# Fitting a minibinder to a phosphoribosyltransferase domain

A protein surface that mixes oily and charged side chains poses a chemical problem: a partner gains by shielding nonpolar groups from water, but pays for any polar group it buries without a match. Here that surface belongs to a phosphoribosyltransferase domain-containing protein from Bacillota, and the partner is a 71-residue minibinder. Every structure and outcome below comes from computation, not measurement.

Target sequence: MKGLVAEMAKRAVRLVSGENIACVCCGAELFSDKYFCERCLDSLPFNAGYICDKCGRAIADDYPVCPECKAHMPDFTTARSAFVYSGEIVRLIKEFKTGEKYLADAFADRMFPILLSQFRGVDMLAFVPMTQSAEKARGYNQAELLANVLSQRCGIPLERELLVKTRETAEQKDLSAAERAKNLQGSIRVHERAVCRGKNIVLIDDVMTTGATASVAAKAILRAGALRVYVLTVASVPERSQNI

Starting binder: MRERVRRLLEEVGELSPEEREAFAGLPERARRYVERGEFEDDPAELRETVRYLELMLELIKAERRRRRRRR

Predicted structure:
């Protein structure tokens, strides 16, 4: 009972003050960081260990490129993530997906230094599209919210209509493996009026698992004449050779 | 604050040309503060610029360590 009232009061203060006064993770008072208290900063799963140079996912040892990327090299140039998809980040991303839109600012705060320091010559931002039905059910696209905050902070233009996700039927009976791969590659297209030729583009998303969706999107953009396609996410699932 | 920003700009200037490209326009904004006092009536934007410069320097140092380990 008391915890609910305190949480509601913290949300009300955020709405009226315009500055964040409580940790978005645990609600503790903030002193040095704009969004996270020191305790949460010490425990949040920042993606600061060994990472794959290609996909940016956390890996168990210091290899340049993880086994999954060696086996099936993604089409994007490089991907990076601010966090490992674990611990409290999983909960925060779920809250972000269920209506806590203010989390876009907190996530973007940690994505912004990566955007500026880890990618070269960025000309525009874009975001991974979701299907119309998924966006209607949720009311917004998380990747778009993140991309918008990043674009506003850095002044890099956001191309909101670069990519369109087509609906694919689930009926794929009698399709060969090559036909299924082609259908997957056709699920995301560059909008006919979009201009990306010769551009370095960063795709924004909230979570990367295997990078397959990002790779499909990157391939479409590169085929349309873009020079490089980078990927930046809030979190990525660590690359592991276990569980089947 | 002005001296802290001057030191950060010196560190940025010691980076390779490729590393400096990553900073986009942030050093120029910080330079305008040091040289002309821009942002004196917007201390929140100055603090944000300084914090991002510091975080970006830390990320570049981490990337340098990864490159050395791969040799």
């Amino acid at each position: 009972m008391k915890g609910l009232v305190a949480e509601m009061a913290k949300r009300a203060v955020r709405l009226v003050s315009g500055e964040n006064i409580a940790c978005v993770c645990c609600g503790a008072e903030l002193f040095s960081d704009k969004y996270f208290c020191e305790r949460c900063l010490d425990s949040l799963p920042f993606n600061a260990g060994y990472i794959c140079d290609k996909c940016g996912r956390a890996i168990a040892d210091d290899y340049p490129v993880c086994p999954e990327c060696k086996a099936h090299m993604p089409d994007f140039t490089t991907a990076r993530s601010a966090f490992v998809y674990s611990g409290e980040i999983v909960r925060l991303i779920k809250e972000f997906k269920t209506g806590e839109k203010y989390l876009a600012d907190a996530f973007a705060d940690r994505m912004f230094p990566i955007l500026l320091s880890q990618f070269r010559g960025v000309d525009m931002l874009a975001f991974v599209p979701m299907t119309q039905s998924a966006e209607k059910a949720r009311g917004y696209n998380q990747a778009e919210l993140l991309a918008n905050v990043l674009s506003q902070r850095c002044g890099i233009p956001l191309e909101r209509e670069l990519l369109v996700k087509t609906r694919e039927t689930a009926e794929q009976k009698d399709l060969s493996a090559a036909e299924r791969a082609k259908n997957l590659q056709g699920s995301i297209r560059v909008h006919e009026r979009a201009v990306c030729r010769g551009k370095n583009i960063v795709l924004i998303d909230d979570v990367m698992t295997t990078g397959a969706t990002a790779s499909v999107a990157a391939k479409a953009i590169l085929r349309a004449g873009a020079l490089r396609v980078y990927v930046l996410t809030v979190a990525s699932v660590p690359e592991r050779s276990q569980n089947i | 604050m002005r001296e802290r920003v001057r030191r950060l700009l010196e560190e940025v200037g010691e980076l390779s040309p490729e590393e400096r490209e990553a900073f986009a326009g942030l050093p120029e904004r910080a330079r305008r503060y040091v040289e002309r006092g821009e942002f004196e009536d917007d201390p929140a934007e100055l603090r944000e610029t300084v914090r991002y410069l510091e975080l970006m320097l830390e990320l570049i140092k981490a990337e340098r360590r990864r490159r050395r380990r791969r040799r």

Each candidate is made from the parent, the best design so far, and compared with it. The starting binder has no reliably modelled position on the target.

## The binder's loop and helix 2

Serine 16 to threonine, in a binder loop, leaves predicted binding about as it is. The mutation keeps the hydroxyl and adds a methyl group. Neither version docks convincingly, so there are no contacts to compare, and the parent stays.

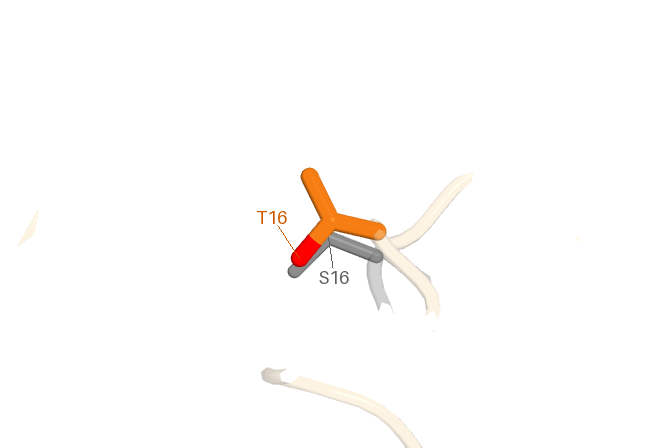
Serine 16 to threonine, with the old side chain gray and the new one orange; target residues, blue in the close-ups, are too distant to appear here. Each close-up shows one of several predicted models, with close polar atoms joined by dashes; some don't hold up in repeat predictions, and the text doesn't count them.

Glutamate 18 to aspartate, in helix 2, is predicted to be roughly neutral for binding. The negative charge now sits on a shorter side chain, and the binder's placement remains uncertain. Glu18 is retained.

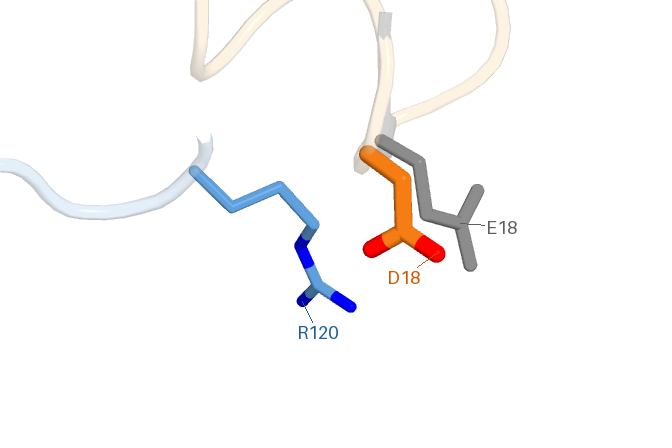
Glutamate 18 to aspartate, with target Arg120.

## Along helix 4 and its neighbours

It seems from the predictions that alanine 24 to glycine, in a loop, with tyrosine 52 to glutamate, in helix 4, is unfavorable to binding. Glycine adds flexibility and glutamate adds charge, but without a trustworthy complex the cause stays open. Both are dropped.

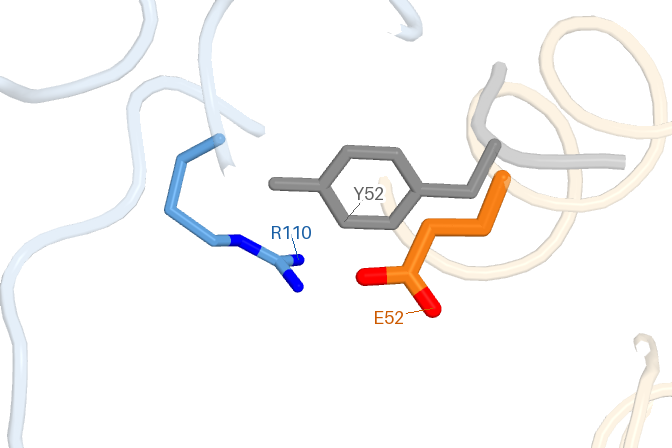
Tyrosine 52 to glutamate, with target Arg110 and the parent overlaid on the candidate's pose.

For the candidate with methionine 56 to asparagine and isoleucine 60 to lysine, predicted affinity falls. Both mutations make nonpolar positions on helix 4 polar, which could cost packing within the binder or against the target. No dependable contacts settle the question, and the parent stands.

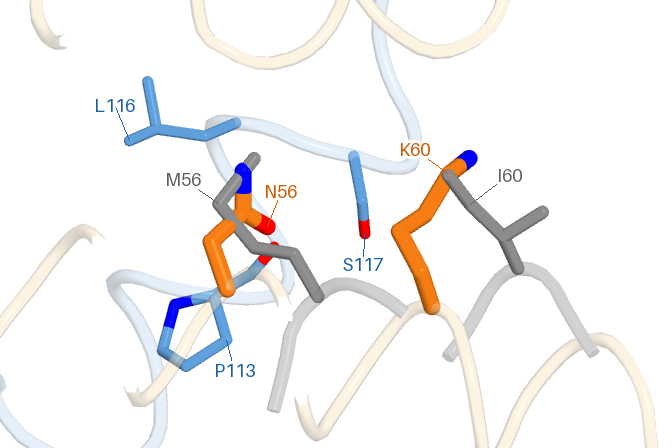
Methionine 56 to asparagine and isoleucine 60 to lysine, with target Pro113, Leu116 and Ser117.

Next to the parent, the candidate with glutamate 48 to asparagine and arginine 51 to alanine is expected to bind worse. It removes opposite charges about a turn apart on helix 4, where they might steady each other. Docking is too uncertain to offer an explanation, and neither mutation is kept.

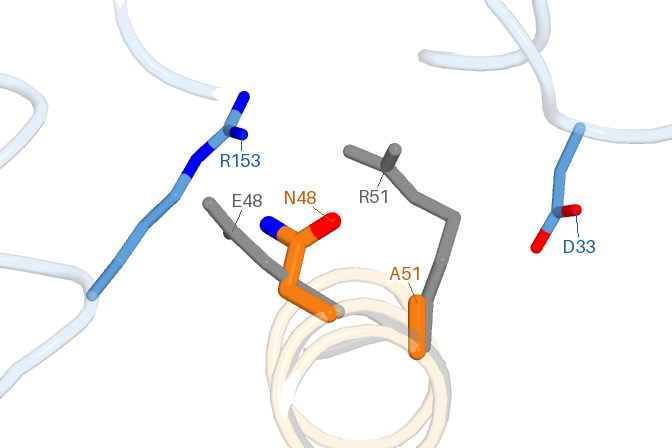
Glutamate 48 to asparagine and arginine 51 to alanine, with target Asp33 and Arg153 and the parent overlaid on the candidate's pose.

I'd call leucine 26 to alanine, in helix 3, a predicted loss for binding. Most of a hydrophobic side chain disappears, although the unsettled models cannot say what it touches. Leu26 stays.

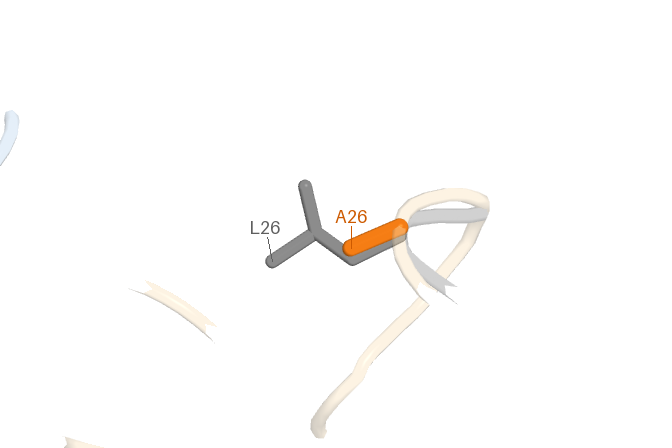
Leucine 26 to alanine, with the parent overlaid on the candidate's pose and no target residue near enough to draw.

Changing phenylalanine 23 to isoleucine in helix 2, along with arginine 70 to phenylalanine at the end of helix 4, weakens predicted binding. One position loses an aromatic ring while the other trades a charge for one. Again no credible interface explains the result, so the starting binder remains the parent.

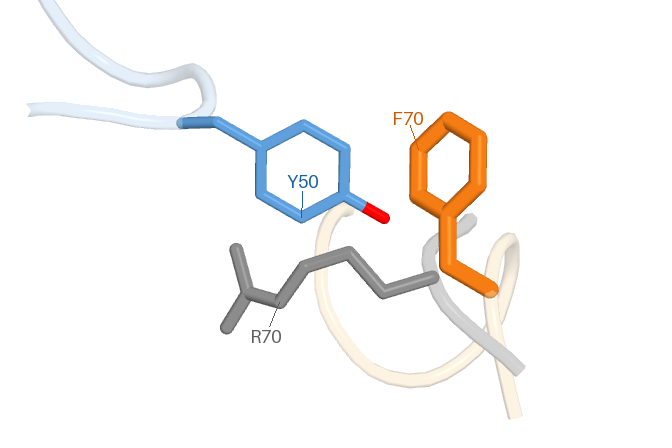
Arginine 70 to phenylalanine, with target Tyr50 and the parent overlaid on the candidate's pose.

## Around target Phe112 and Leu116

Tyrosine 52 to methionine is predicted to be highly beneficial for binding. The binder now takes a well-defined position, with its Met52 lying against target Phe112. A flexible, nonpolar chain plausibly fits that ring better than a bulky tyrosine or the charged glutamate tried earlier. This mutation comes alone, so it earns the credit, and the candidate becomes the parent.

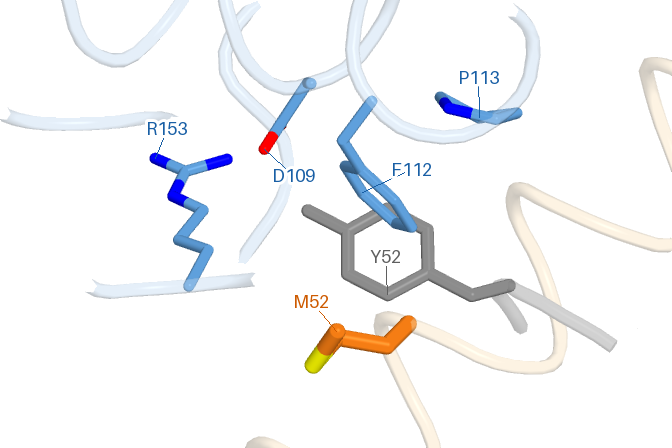
Tyrosine 52 to methionine, with target Asp109, Phe112, Pro113 and Arg153.

It seems that proline 27 to alanine with methionine 52 to leucine is unfavorable to modelled binding. In helix 3, binder Pro27 rests against target Cys154, whereas alanine finds no lasting contact. Binder Leu52 still meets target Phe112 and adds Pro113.

The binder also shifts. Its Glu18 gains a salt bridge to target Arg120, but its Arg4 and Arg51 lose target Asp33. Target Asp109 loses binder Leu55 and now lies near the like-charged binder Glu48. That exchange may explain the decline, though neither mutation can be blamed alone. Both are discarded.

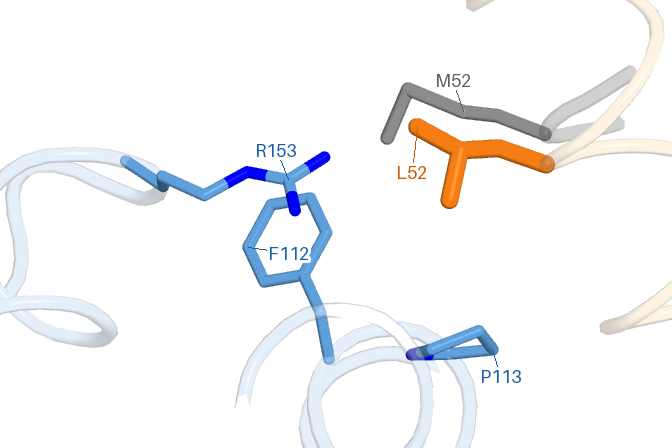
Methionine 52 to leucine, with target Phe112, Pro113 and Arg153 and the parent overlaid on the candidate's pose.

For the candidate with leucine 26 to phenylalanine and alanine 62 to methionine, predicted affinity rises. Binder Phe26 touches target Leu116, as leucine does. On helix 4, Met62 reaches target Phe46 and Ala48, where alanine has no consistent partner. Elsewhere, binder Met56 moves from target Phe112 to Ser117, binder Arg51 moves from target Asp33 to the like-charged Lys34, and binder Arg4 loses its salt bridge.

Broader nonpolar contact probably outweighs these electrostatic costs, but each mutation's share is unknown. Both enter the parent.

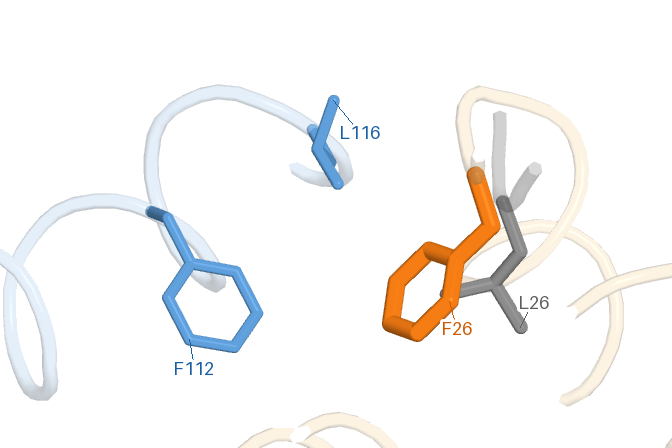
Leucine 26 to phenylalanine, with target Phe112 and Leu116.

Next to this parent, the phenylalanine 26 to tyrosine candidate is predicted to bind far worse. Binder Phe26 sits against target Leu116, and with just a hydroxyl added, the complex can no longer be modelled with confidence. A reasonable inference is that this nonpolar spot offers the hydroxyl too little room or no hydrogen-bond partner. Phe26 stays.

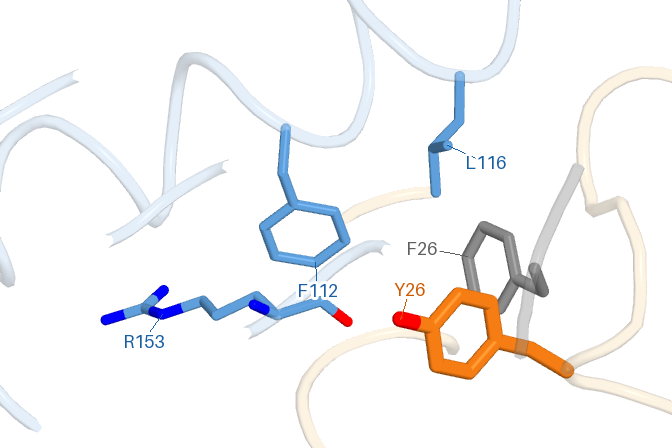
Phenylalanine 26 to tyrosine, overlaid on the parent's pose, with target Phe112, Leu116 and Arg153.

## Around target Lys34 and Asp109

I'd call leucine 46 to phenylalanine with arginine 51 to lysine a heavy predicted loss. In the parent, Leu46 has no persistent target contact, while Arg51 forms a salt bridge with target Asp109 and leans on Lys34, close to the positive charges of both Lys34 and Arg153. The candidate has no reliable docking. Lysine may fail to reproduce arginine's reach and geometry, or the new ring may disturb the binder's fold. Neither is kept.

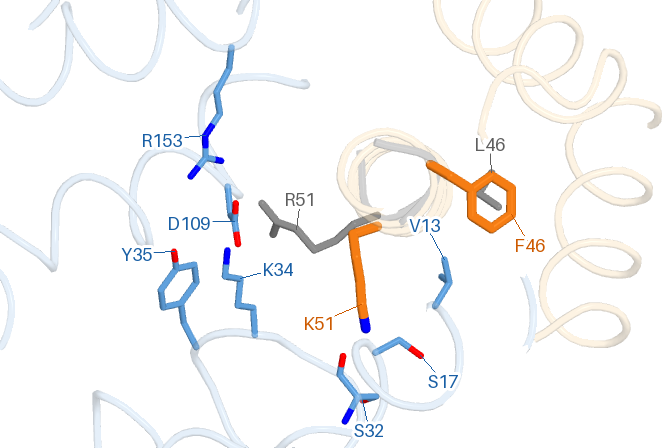
Leucine 46 to phenylalanine and arginine 51 to lysine, overlaid on the parent's pose, with target residues including Lys34, Tyr35, Asp109 and Arg153.

## From target Ser117 to the nearby loops

Alanine 22 to proline, in the binder's helix 2, greatly weakens predicted binding. Alanine only grazes target Leu116 and Ser117. Proline presses against Ser117, while binder Met56 leaves that residue for target Phe112 and Leu116. These contacts do not account for so large a drop. Proline lacks a backbone amide hydrogen and may distort the helix. Ala22 is retained.

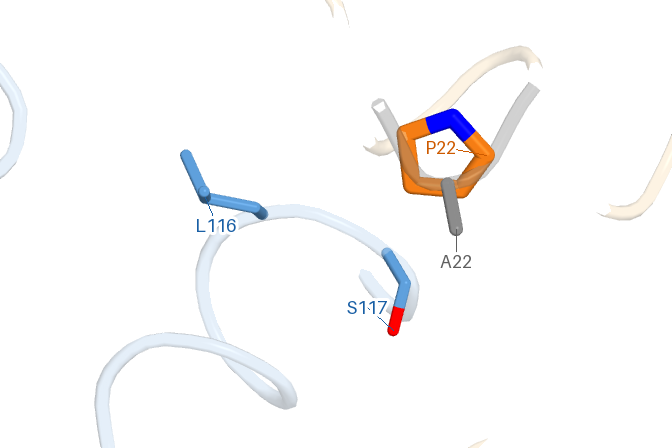
Alanine 22 to proline, with target Leu116 and Ser117.

Leucine 59 to tyrosine with isoleucine 60 to valine is expected to be beneficial for binding. Binder Tyr59 preserves leucine's contacts with target Pro113 and Ile114 and adds a hydrogen bond to Gln118. Position 60 has no regular target partner in either form.

The binder shifts too: its Phe23 gains target Pro113 and Ser117 as its Met56 loses them, its Arg4 recovers the salt bridge to target Asp33, and the charge of its Arg51 draws away from that of target Lys34. Tyrosine looks well suited to this border between nonpolar and polar surface, but its effect is not isolated. Both mutations carry forward.

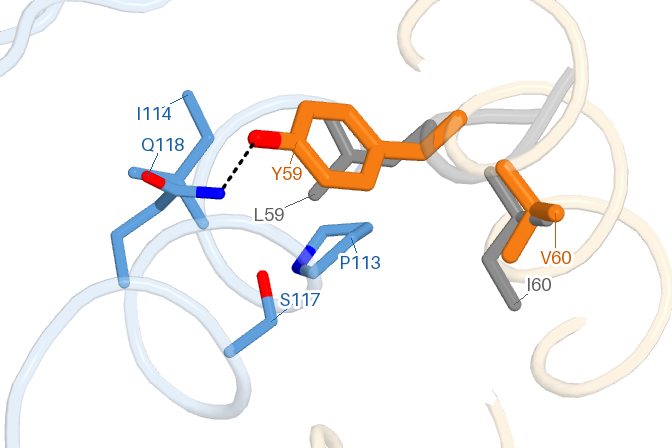
Leucine 59 to tyrosine and isoleucine 60 to valine, with target Pro113, Ile114, Ser117 and Gln118.

It seems that methionine 52 to leucine with arginine 70 to tyrosine is largely inconsequential for predicted binding. Binder Leu52 touches target Phe112 and Arg153, just as methionine does. At position 70, a salt bridge to target Asp62 gives way to contact with Gly49 and Tyr50. Binder Met56 gains target Pro113 and Leu116, binder Phe23 loses Pro113 and Ser117, and binder Arg51 nears the like-charged target Arg14. The gains and losses may cancel, and the parent stays.

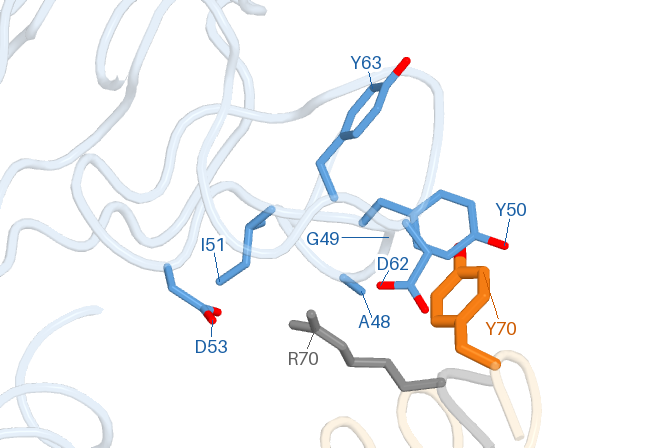
Arginine 70 to tyrosine, with target residues including Gly49, Tyr50 and Asp62.

## The whole interface

The best design carries Phe26, Met52, Tyr59, Val60 and Met62. Its interface is confidently modelled, and it is predicted to bind far better than the starting binder.

Final binder: MRERVRRLLEEVGELSPEEREAFAGFPERARRYVERGEFEDDPAELRETVRMLELMLEYVKMERRRRRRRR

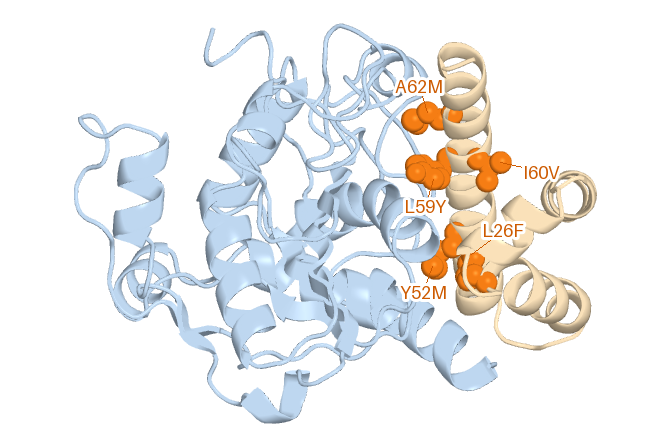
The final complex, with the target pale blue, the binder pale orange and the side chains that differ from the start as orange spheres.

The predictions favor a nonpolar binder face over the target helix bearing Phe112, Pro113 and Leu116, supplied by binder Phe23, Phe26, Met52 and Leu55. Methionine at 52 has the clearest support, while leucine there is only ever tested alongside another mutation. With less certainty, since each arrives in a pair, they favor a ring that can hydrogen-bond to target Gln118 at position 59, and a long nonpolar chain reaching target Phe46 and Ala48 at position 62.

Around that face, the favored model pairs opposite charges: binder Arg4, Arg51 and Arg70 meet target Asp33, Asp109 and Asp62, while binder Glu54 and Glu58 meet target Lys34 and Arg110.

The predictions argue against proline at binder position 22, tyrosine or alanine at 26, and tyrosine at 52. Paired mutations also suggest caution about replacing binder Phe23, Pro27 or Arg51, putting a ring at 46, or making positions 52, 56 and 60 strongly polar.